Designing a nanobody against arsenate reductase

The target was arsenate reductase from Rhodobacterales.

Target sequence, possibly a single domain of the protein: MVIYGLSTCSECRKAQKALEAEGRDVSFRDIRAEPLSEAELAEFITEFGDRLVDRSTNDYRALSAWQKASEVDAQIAAQPKVMARPVVRDGDRLYLGWDAAVQAALSDAPTR

Starting nanobody, numbered sequentially rather than by an antibody scheme: DVQLVESGGGLVQPGGSLRLSCAASGFTVSDYSVGWFRQAPGKEREFIGAIYKNSDRAFYAISEKGRFTISRDNSKNTLYLQMNSLRPEDTAVYYCAKIGKDEEKGNMYIDYWGQGTLVTVSS

Co-folded model of the target and the binder:
């Protein structure tokens, strides 16, 4: 499984530690160091739509007015730090964030 | 000297098409973010779309619904805007822009504007 986020993101580190503690084989993808491909970004936008941008961040607030008027892919391509984090890939499935619902879904793999 | 010269504007009937060109000089268009904006009478300048530095695809404003296509010909150092299914509301001066980025804040800004080309959509 793959976690997409930033190495400086506390929610991303929490997700990684929790999944590794459950015995999952977890790879971490820092999207500033290794940007999303066009295909990966299109896949995430198909799944999450407008939720893929975290408008509460200072990085989002620093965008110009015309950037905020652009599509989600344009905003993330210009500034990866505005992408909501973590994105967790488990096989064919994608999850966004690390709330109780996401944690339950990933812990309810075949053993539960 | 950085210059951006738009051409291809004019009068077109509703439902028609136009292709705008932006000839760049003083910089290599493929090394920078470049884009299209427009300004209708009495309105603020509005983002249409851009091709970002180190990318071969265009990105668009939320308001654009697939009628406009941005492309770049690096051999001619030229940016294009293909406009289809034109409406009277598309009447505006269209501007090409060289887009800069503030490395510290991460926001993008307009480094240079073109002179603009007028598009009038009227029956």

All structures and outcomes here were computed, not measured, and remain plausible but unverified predictions.

The first design changed binder Tyr52 to Met and, relative to the starting nanobody as the reference, was predicted to bind far worse. The tyrosine, in the CDR2 loop, had rested against target Ala74, Ala77 and Ala78 and hydrogen-bonded to the Ala74 backbone. The new design could not be placed reliably on the target. A broad ring may cover these small alanines better than a flexible chain does. Tyr52 stayed.

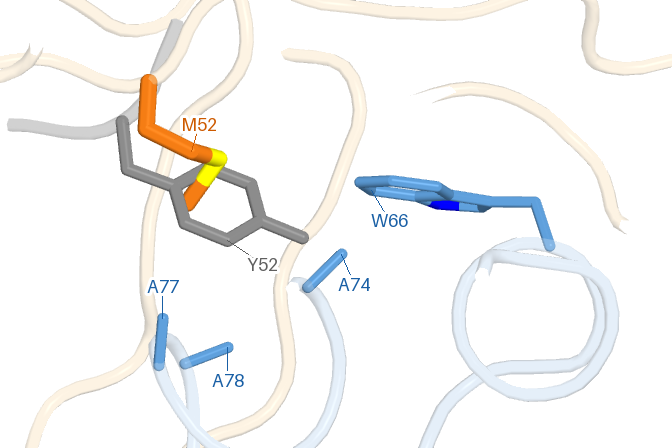
Tyr52 to Met, with the old side chain in gray, the new one in orange, and target Trp66, Ala74, Ala77 and Ala78 in blue. Each close-up shows one of several predicted models, with close polar atoms joined by dashes; the discussion ignores those that don't recur across predictions.

Compared with the reference, the binder carrying Tyr52 to Phe and Asn107 to Asp showed a predicted loss of affinity. Phenylalanine still covered the target alanines but, lacking a hydroxyl, lost the bond to Ala74. In CDR3, Asn107 had leaned on target Leu63, whereas aspartate only grazed that area. Binder Met108 also lost its backbone hydrogen bond to target Ser64. Either replacement could have been responsible, and neither was kept.

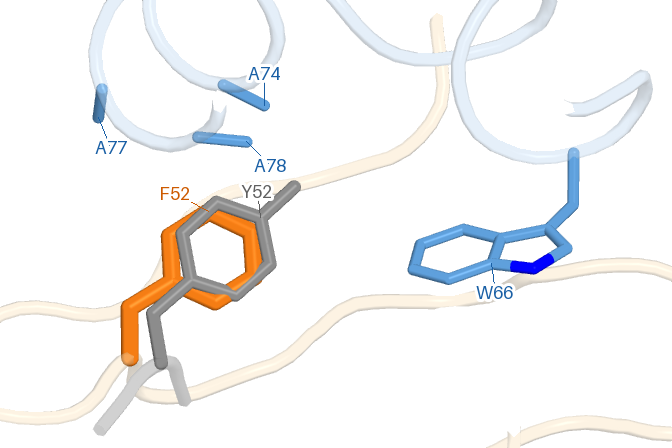
Tyr52 to Phe beside target Trp66, Ala74, Ala77 and Ala78.

With Arg57 to Gln and Gly106 to Ile in the binder, modelled binding fell. Glutamine in CDR2 stayed against target Glu38 but, being neutral, could not keep arginine's salt bridge to target Asp73. In CDR3, isoleucine turned glycine's faint contact with target Gln79 into a backbone hydrogen bond and packing against Gln79 and Lys81. The lost salt bridge, or the loss of binder Met108's bond to target Ser64, may have outweighed these additions. The reference stood.

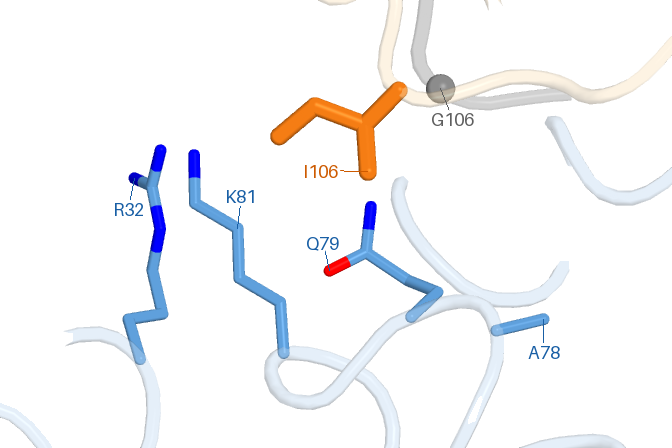
Gly106 to Ile with target Arg32, Ala78, Gln79 and Lys81.

Relative to the reference, the design with Asn54 to Gly and Asp56 to Glu was expected to bind better. Neither CDR2 position had a stable contact with the target before or after, so contacts did not explain the gain. Glycine allows unusual backbone angles and might have eased the loop's turn, but its effect was not separated from the glutamate's. This design became the reference.

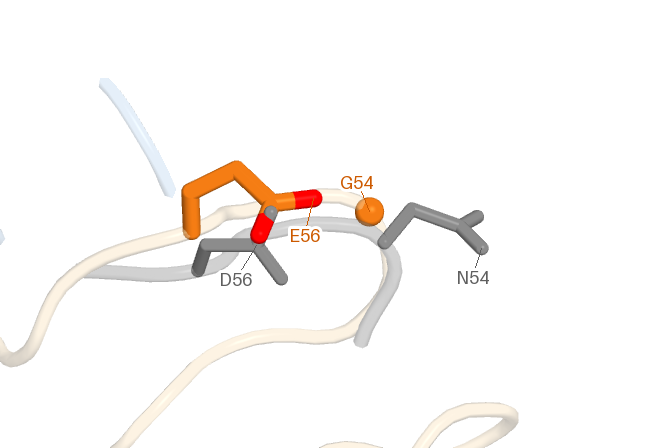
Asn54 to Gly and Asp56 to Glu, with no target residue near enough to draw.

Against the new reference, the binder carrying Tyr52 to Phe and Gly106 to Gln showed a loss of computed affinity. Removing the hydroxyl again cost the bond to target Ala74 while sparing the ring's packing. Gln106 made a backbone hydrogen bond to target Gln79, which glycine had only brushed, but binder Met108 lost both its backbone bond and its packing with target Gln67. The exchange was apparently unfavorable, and both replacements were dropped.

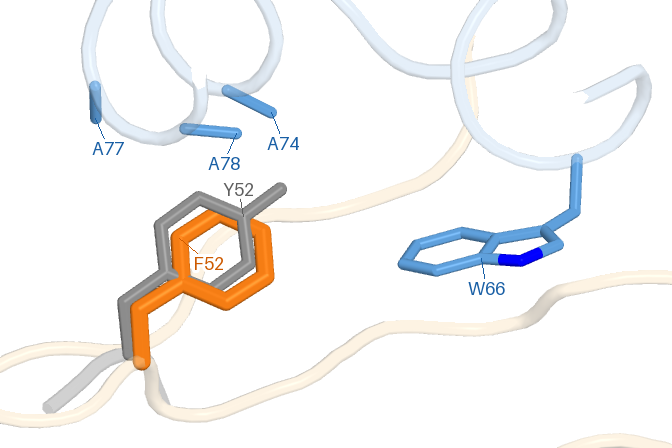
Tyr52 to Phe among target Trp66, Ala74, Ala77 and Ala78.

With binder Ser55 changed to His and Gly106 to Thr, predicted binding fell. Both old residues had made only glancing contacts. His55, in CDR2, lay against target Ala77 and bonded to its backbone, while Thr106 met target Asp59, Ala62 and Gln79, hydrogen-bonding with Asp59 and Gln79. Binder Phe59 reached target Leu41, although binder Tyr52 lost its hydrogen bond. The richer contacts did not explain the decline, and the design was set aside.

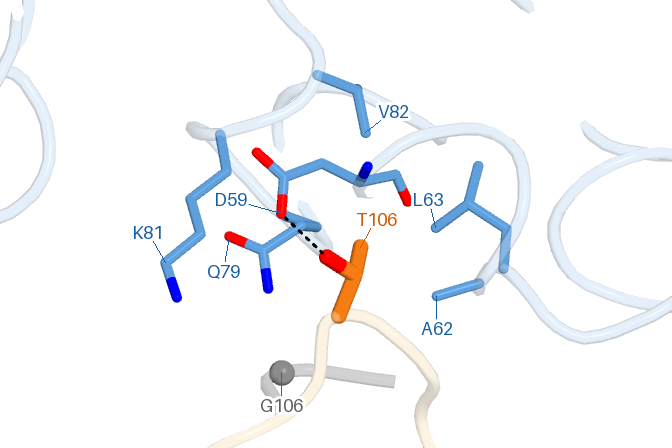
Gly106 to Thr with target Asp59, Ala62, Leu63, Gln79, Lys81 and Val82.

Relative to the reference, the design combining Lys101 to Arg and Met108 to Ala was predicted to bind far worse. In CDR3, Lys101 had bonded to the backbone of target Ala78, and Met108 had lain against target Trp66, Gln67 and Ala78. No dependable complex emerged for comparison. Alanine may have left nonpolar surface uncovered, or the bulkier arginine may have fitted poorly. Neither was retained.

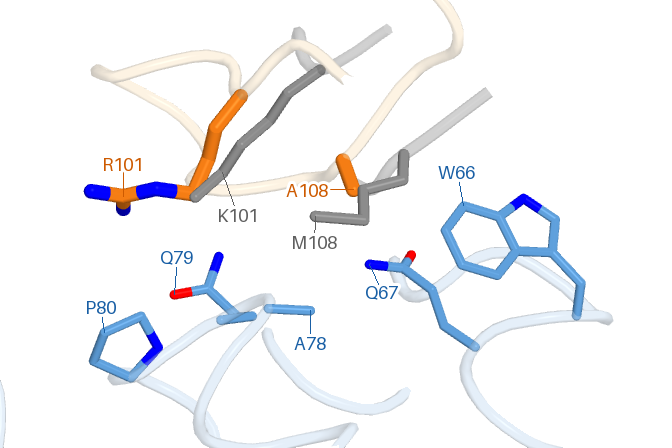
Met108 to Ala and Lys101 to Arg near target Trp66, Gln67, Ala78, Gln79 and Pro80.

In comparison to the reference, the binder carrying Arg57 to Lys and Met108 to His showed a large predicted loss of affinity. Arg57 had formed salt bridges with target Glu38 and Asp73. Lysine keeps the charge but lacks arginine's broad bonding group, and histidine is stiffer and more polar than the methionine beside target Trp66. The new design's placement was too uncertain to check either explanation, and the reference remained.

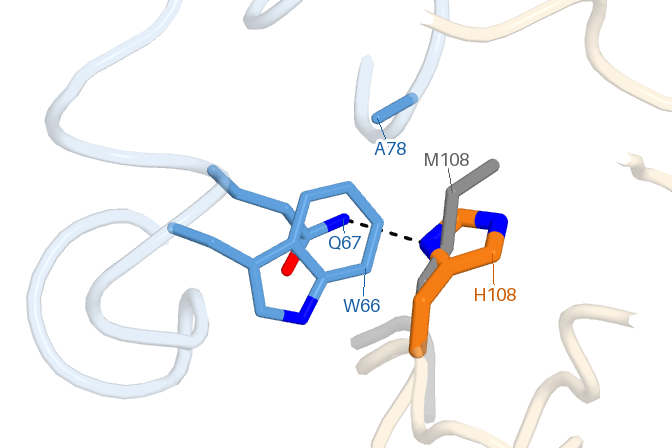
Met108 to His beside target Trp66, Gln67 and Ala78.

With Ser55 to Tyr alone in the binder, modelled binding rose. Serine had scarcely reached target Glu38, whereas tyrosine settled against Glu38 and Ala77. Binder Glu56 and Gly106 gained backbone hydrogen bonds to target Glu38 and Gln79, respectively, and binder Phe59 met target Leu41. In exchange, binder Tyr52 and Met108 lost their hydrogen bonds, and binder Arg57 its salt bridge to Glu38. The large ring plausibly improved the overall fit. This design became the reference.

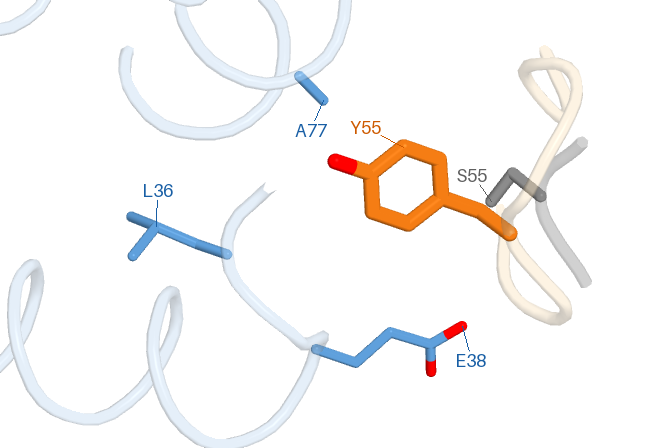
Ser55 to Tyr with target Leu36, Glu38 and Ala77.

Relative to that reference, the design with Tyr55 to Arg and Phe59 to Ser was expected to bind far worse. Arg55 kept contact with target Glu38 but not Ala77. Phe59, in CDR2, had spanned target Leu41, Asp73, Ala74 and Ala77, whereas serine only touched Ala74 and hydrogen-bonded to Asp73. Binder Tyr52 also lost contact with target Ala77 and Ala78, suggesting that these rings supported one another. Both replacements were discarded.

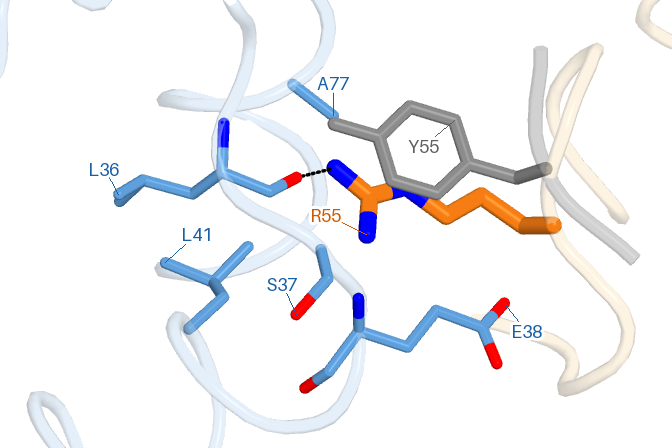
Tyr55 to Arg near target Leu36, Ser37, Glu38, Leu41 and Ala77.

Compared with the reference, the binder carrying Met108 to Ile showed essentially no change in predicted affinity. Isoleucine stayed against target Trp66 and traded Ala78 for Gln67. Binder Ile99 lost its contact with Trp66, while binder Glu103 gained a backbone bond to target Arg32. Another sizeable nonpolar side chain thus seemed acceptable here, but the reference kept methionine.

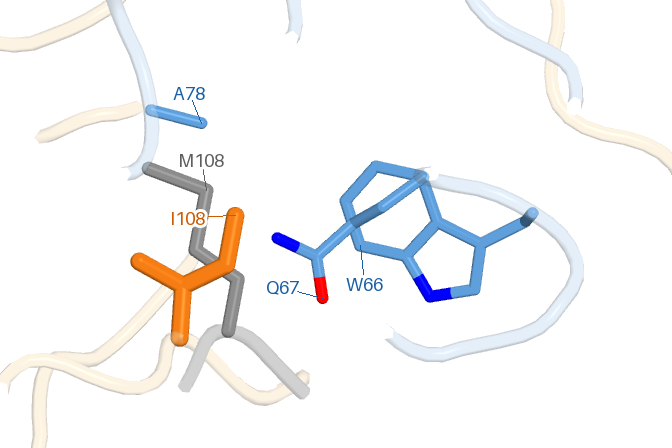
Met108 to Ile beside target Trp66, Gln67 and Ala78.

With Asp31 to Thr in the binder's CDR1, computed binding stayed about level. Neither residue engaged the target consistently, which probably explains why removing the charge mattered little. A hydrogen bond appeared between binder Asn107 and target Gln79 without evident benefit, and the replacement was not carried forward.

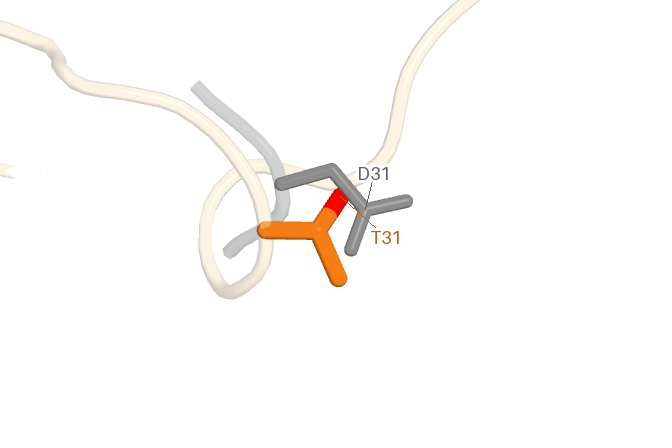
Asp31 to Thr, with no target residue close enough to show.

Relative to the reference, the design with Tyr52 to Phe and Lys105 to Ser was predicted to bind better. Phe52 kept the alanine contacts and added target Trp66. Tyr52 already lacked its hydrogen bond in this reference, so removing the hydroxyl may have cost less than before. In CDR3, Ser105 kept lysine's backbone bond to target Gln79 and added another to Lys81. Binder Arg57 gained packing against target Glu38, and binder Asn107 a bond to Gln79. Neither replacement could be credited alone, and both entered the reference.

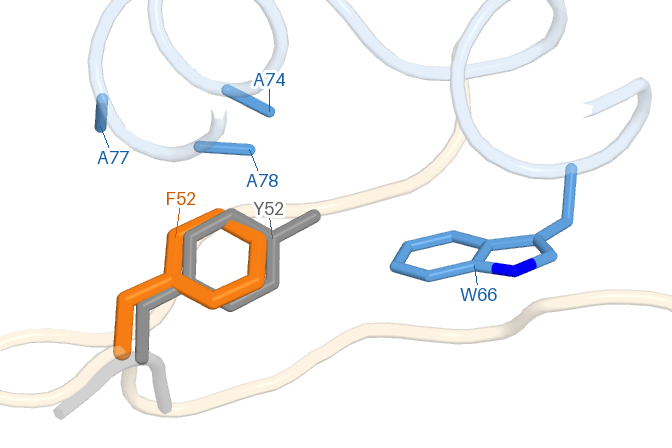
Tyr52 to Phe with target Trp66, Ala74, Ala77 and Ala78.

In comparison to this reference, the binder carrying Phe52 to Trp and Asn107 to Lys showed a loss of modelled affinity. Tryptophan bonded to the backbone of target Ala74 but gave up Ala78. Lysine lay against target Ser64 instead of bonding to Gln79. Hydrogen bonds shifted across CDR3, and binder Tyr55 lost a bond to the backbone of target Leu36. The larger side chains may have unsettled both loops, and neither was kept.

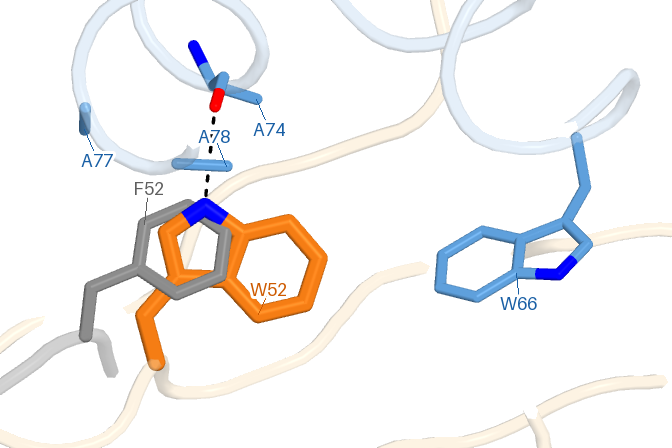
Phe52 to Trp among target Trp66, Ala74, Ala77 and Ala78.

With Phe59 to His as the binder's only replacement, predicted binding fell sharply. Histidine stayed against target Asp73 and Ala74 and added a hydrogen bond to Asp73, but no longer reached Leu41 or Ala77. This suggested that covering the nonpolar patch was worth much more than a polar bond, for which water also competes. Phe59 stayed.

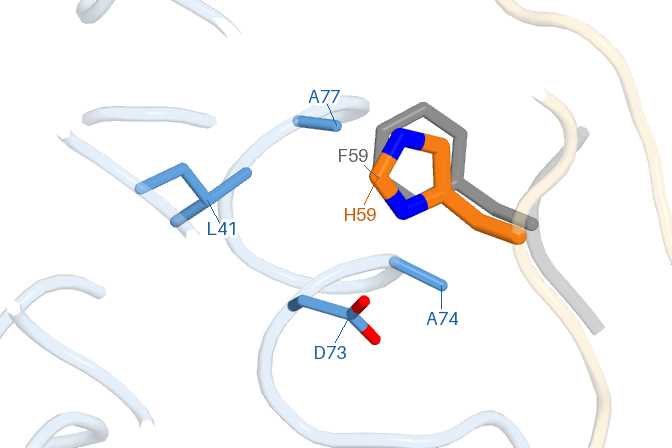
Phe59 to His beside target Leu41, Asp73, Ala74 and Ala77.

Relative to the reference, the design with Phe59 to Leu and Ser105 to Gly was expected to bind worse. Leucine, though nonpolar, also missed target Leu41 and Ala77. Glycine kept the backbone bond to target Gln79 but lost that to Lys81. Binder Phe52 parted from target Trp66, and binder Arg57 moved its salt bridge from target Asp73 to Glu38. The ring's reach probably mattered, although glycine may have contributed. The reference was unchanged.

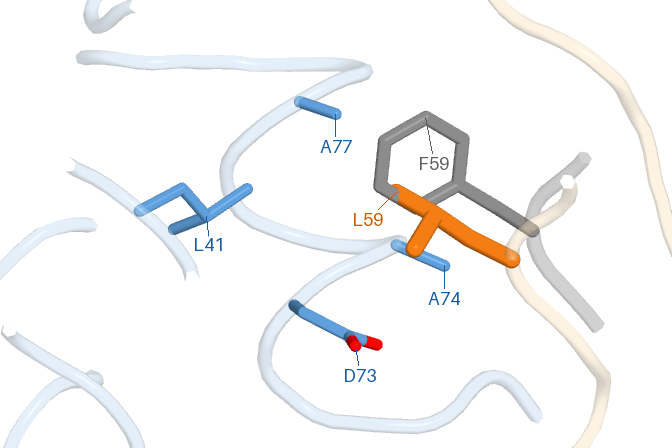
Phe59 to Leu with target Leu41, Asp73, Ala74 and Ala77.

Compared with the reference, the binder carrying Phe52 to Tyr and Glu104 to Ile showed about the same computed affinity. Tyrosine covered the target alanines but lost Trp66. In CDR3, Glu104 had only skimmed target Lys81, while isoleucine made a backbone bond to target Arg32. Either both replacements were nearly neutral or their effects cancelled, and neither was adopted.

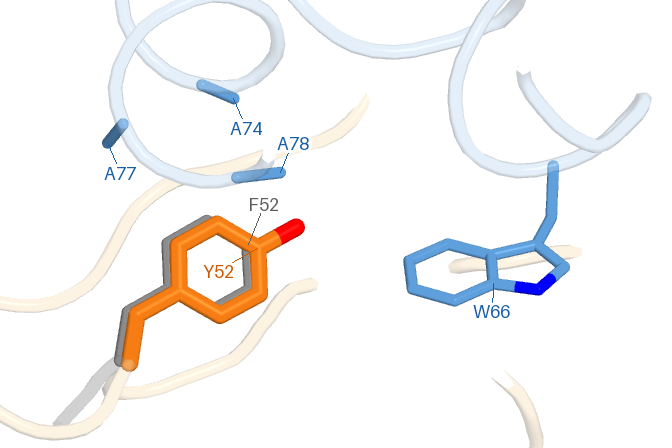
Phe52 to Tyr near target Trp66, Ala74, Ala77 and Ala78.

With Phe59 to Asn and Ser105 to Tyr in the binder, modelled binding fell steeply. Asparagine hydrogen-bonded to target Asp73 but packed only against Ala74, echoing the other polar replacements at this position. Tyr105 lost serine's backbone bonds to target Gln79 and Lys81 and hardly met either residue. Both losses probably contributed, and the design was not kept.

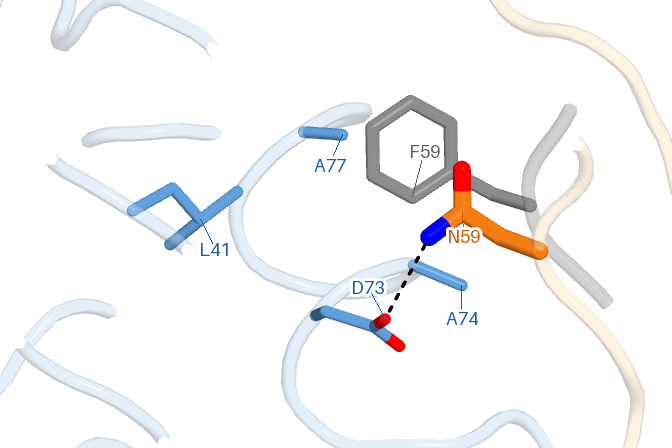
Phe59 to Asn beside target Leu41, Asp73, Ala74 and Ala77.

The best design overall carried Tyr52 to Phe, Asn54 to Gly, Ser55 to Tyr, Asp56 to Glu and Lys105 to Ser. It was predicted to bind far better than the starting nanobody, with a confidently modelled interface.

Its sequence was: DVQLVESGGGLVQPGGSLRLSCAASGFTVSDYSVGWFRQAPGKEREFIGAIFKGYERAFYAISEKGRFTISRDNSKNTLYLQMNSLRPEDTAVYYCAKIGKDEESGNMYIDYWGQGTLVTVSS

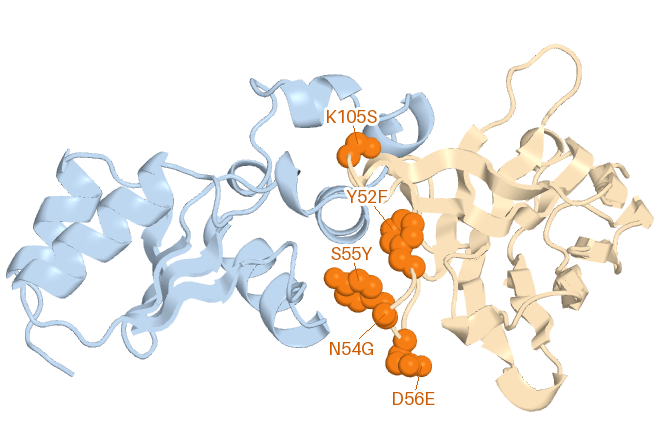
The whole final complex, with the target in pale blue, the binder in pale orange, and side chains that differ from the start as orange spheres.

Against this target, the predictions favored aromatic CDR2 side chains over the helical surface formed by target Glu38, Leu41, Ala74, Ala77 and Ala78. Single replacements gave the clearest support for phenylalanine at binder position 59 and tyrosine at 55. Position 52 accepted tyrosine or, in the later designs, phenylalanine. Binder Arg57 supplied a salt bridge to target Asp73, though it was never replaced alone.

The favored design also surrounded target Trp66 with nonpolar binder residues: Phe37 and Phe47 from the framework, together with Phe52, Ile99, Ile110 and Met108, where isoleucine did about as well. Binder Tyr60 and Ile62, never varied, made backbone bonds with target Glu71 and Ala69. Binder Lys101 bonded to target Ala78, and binder Ser105, Gly106 and Asn107 formed hydrogen bonds around target Gln79 and Lys81, mostly through the backbone.

The predictions argued against removing the ring at binder position 52 or putting a smaller or polar residue at 59. Less certainly, because the replacements came in pairs, they disfavored replacing Arg57, enlarging Gly106, charging position 107, or placing alanine or histidine at 108. Above all, they favored preserving aromatic packing over trading it for a new hydrogen bond.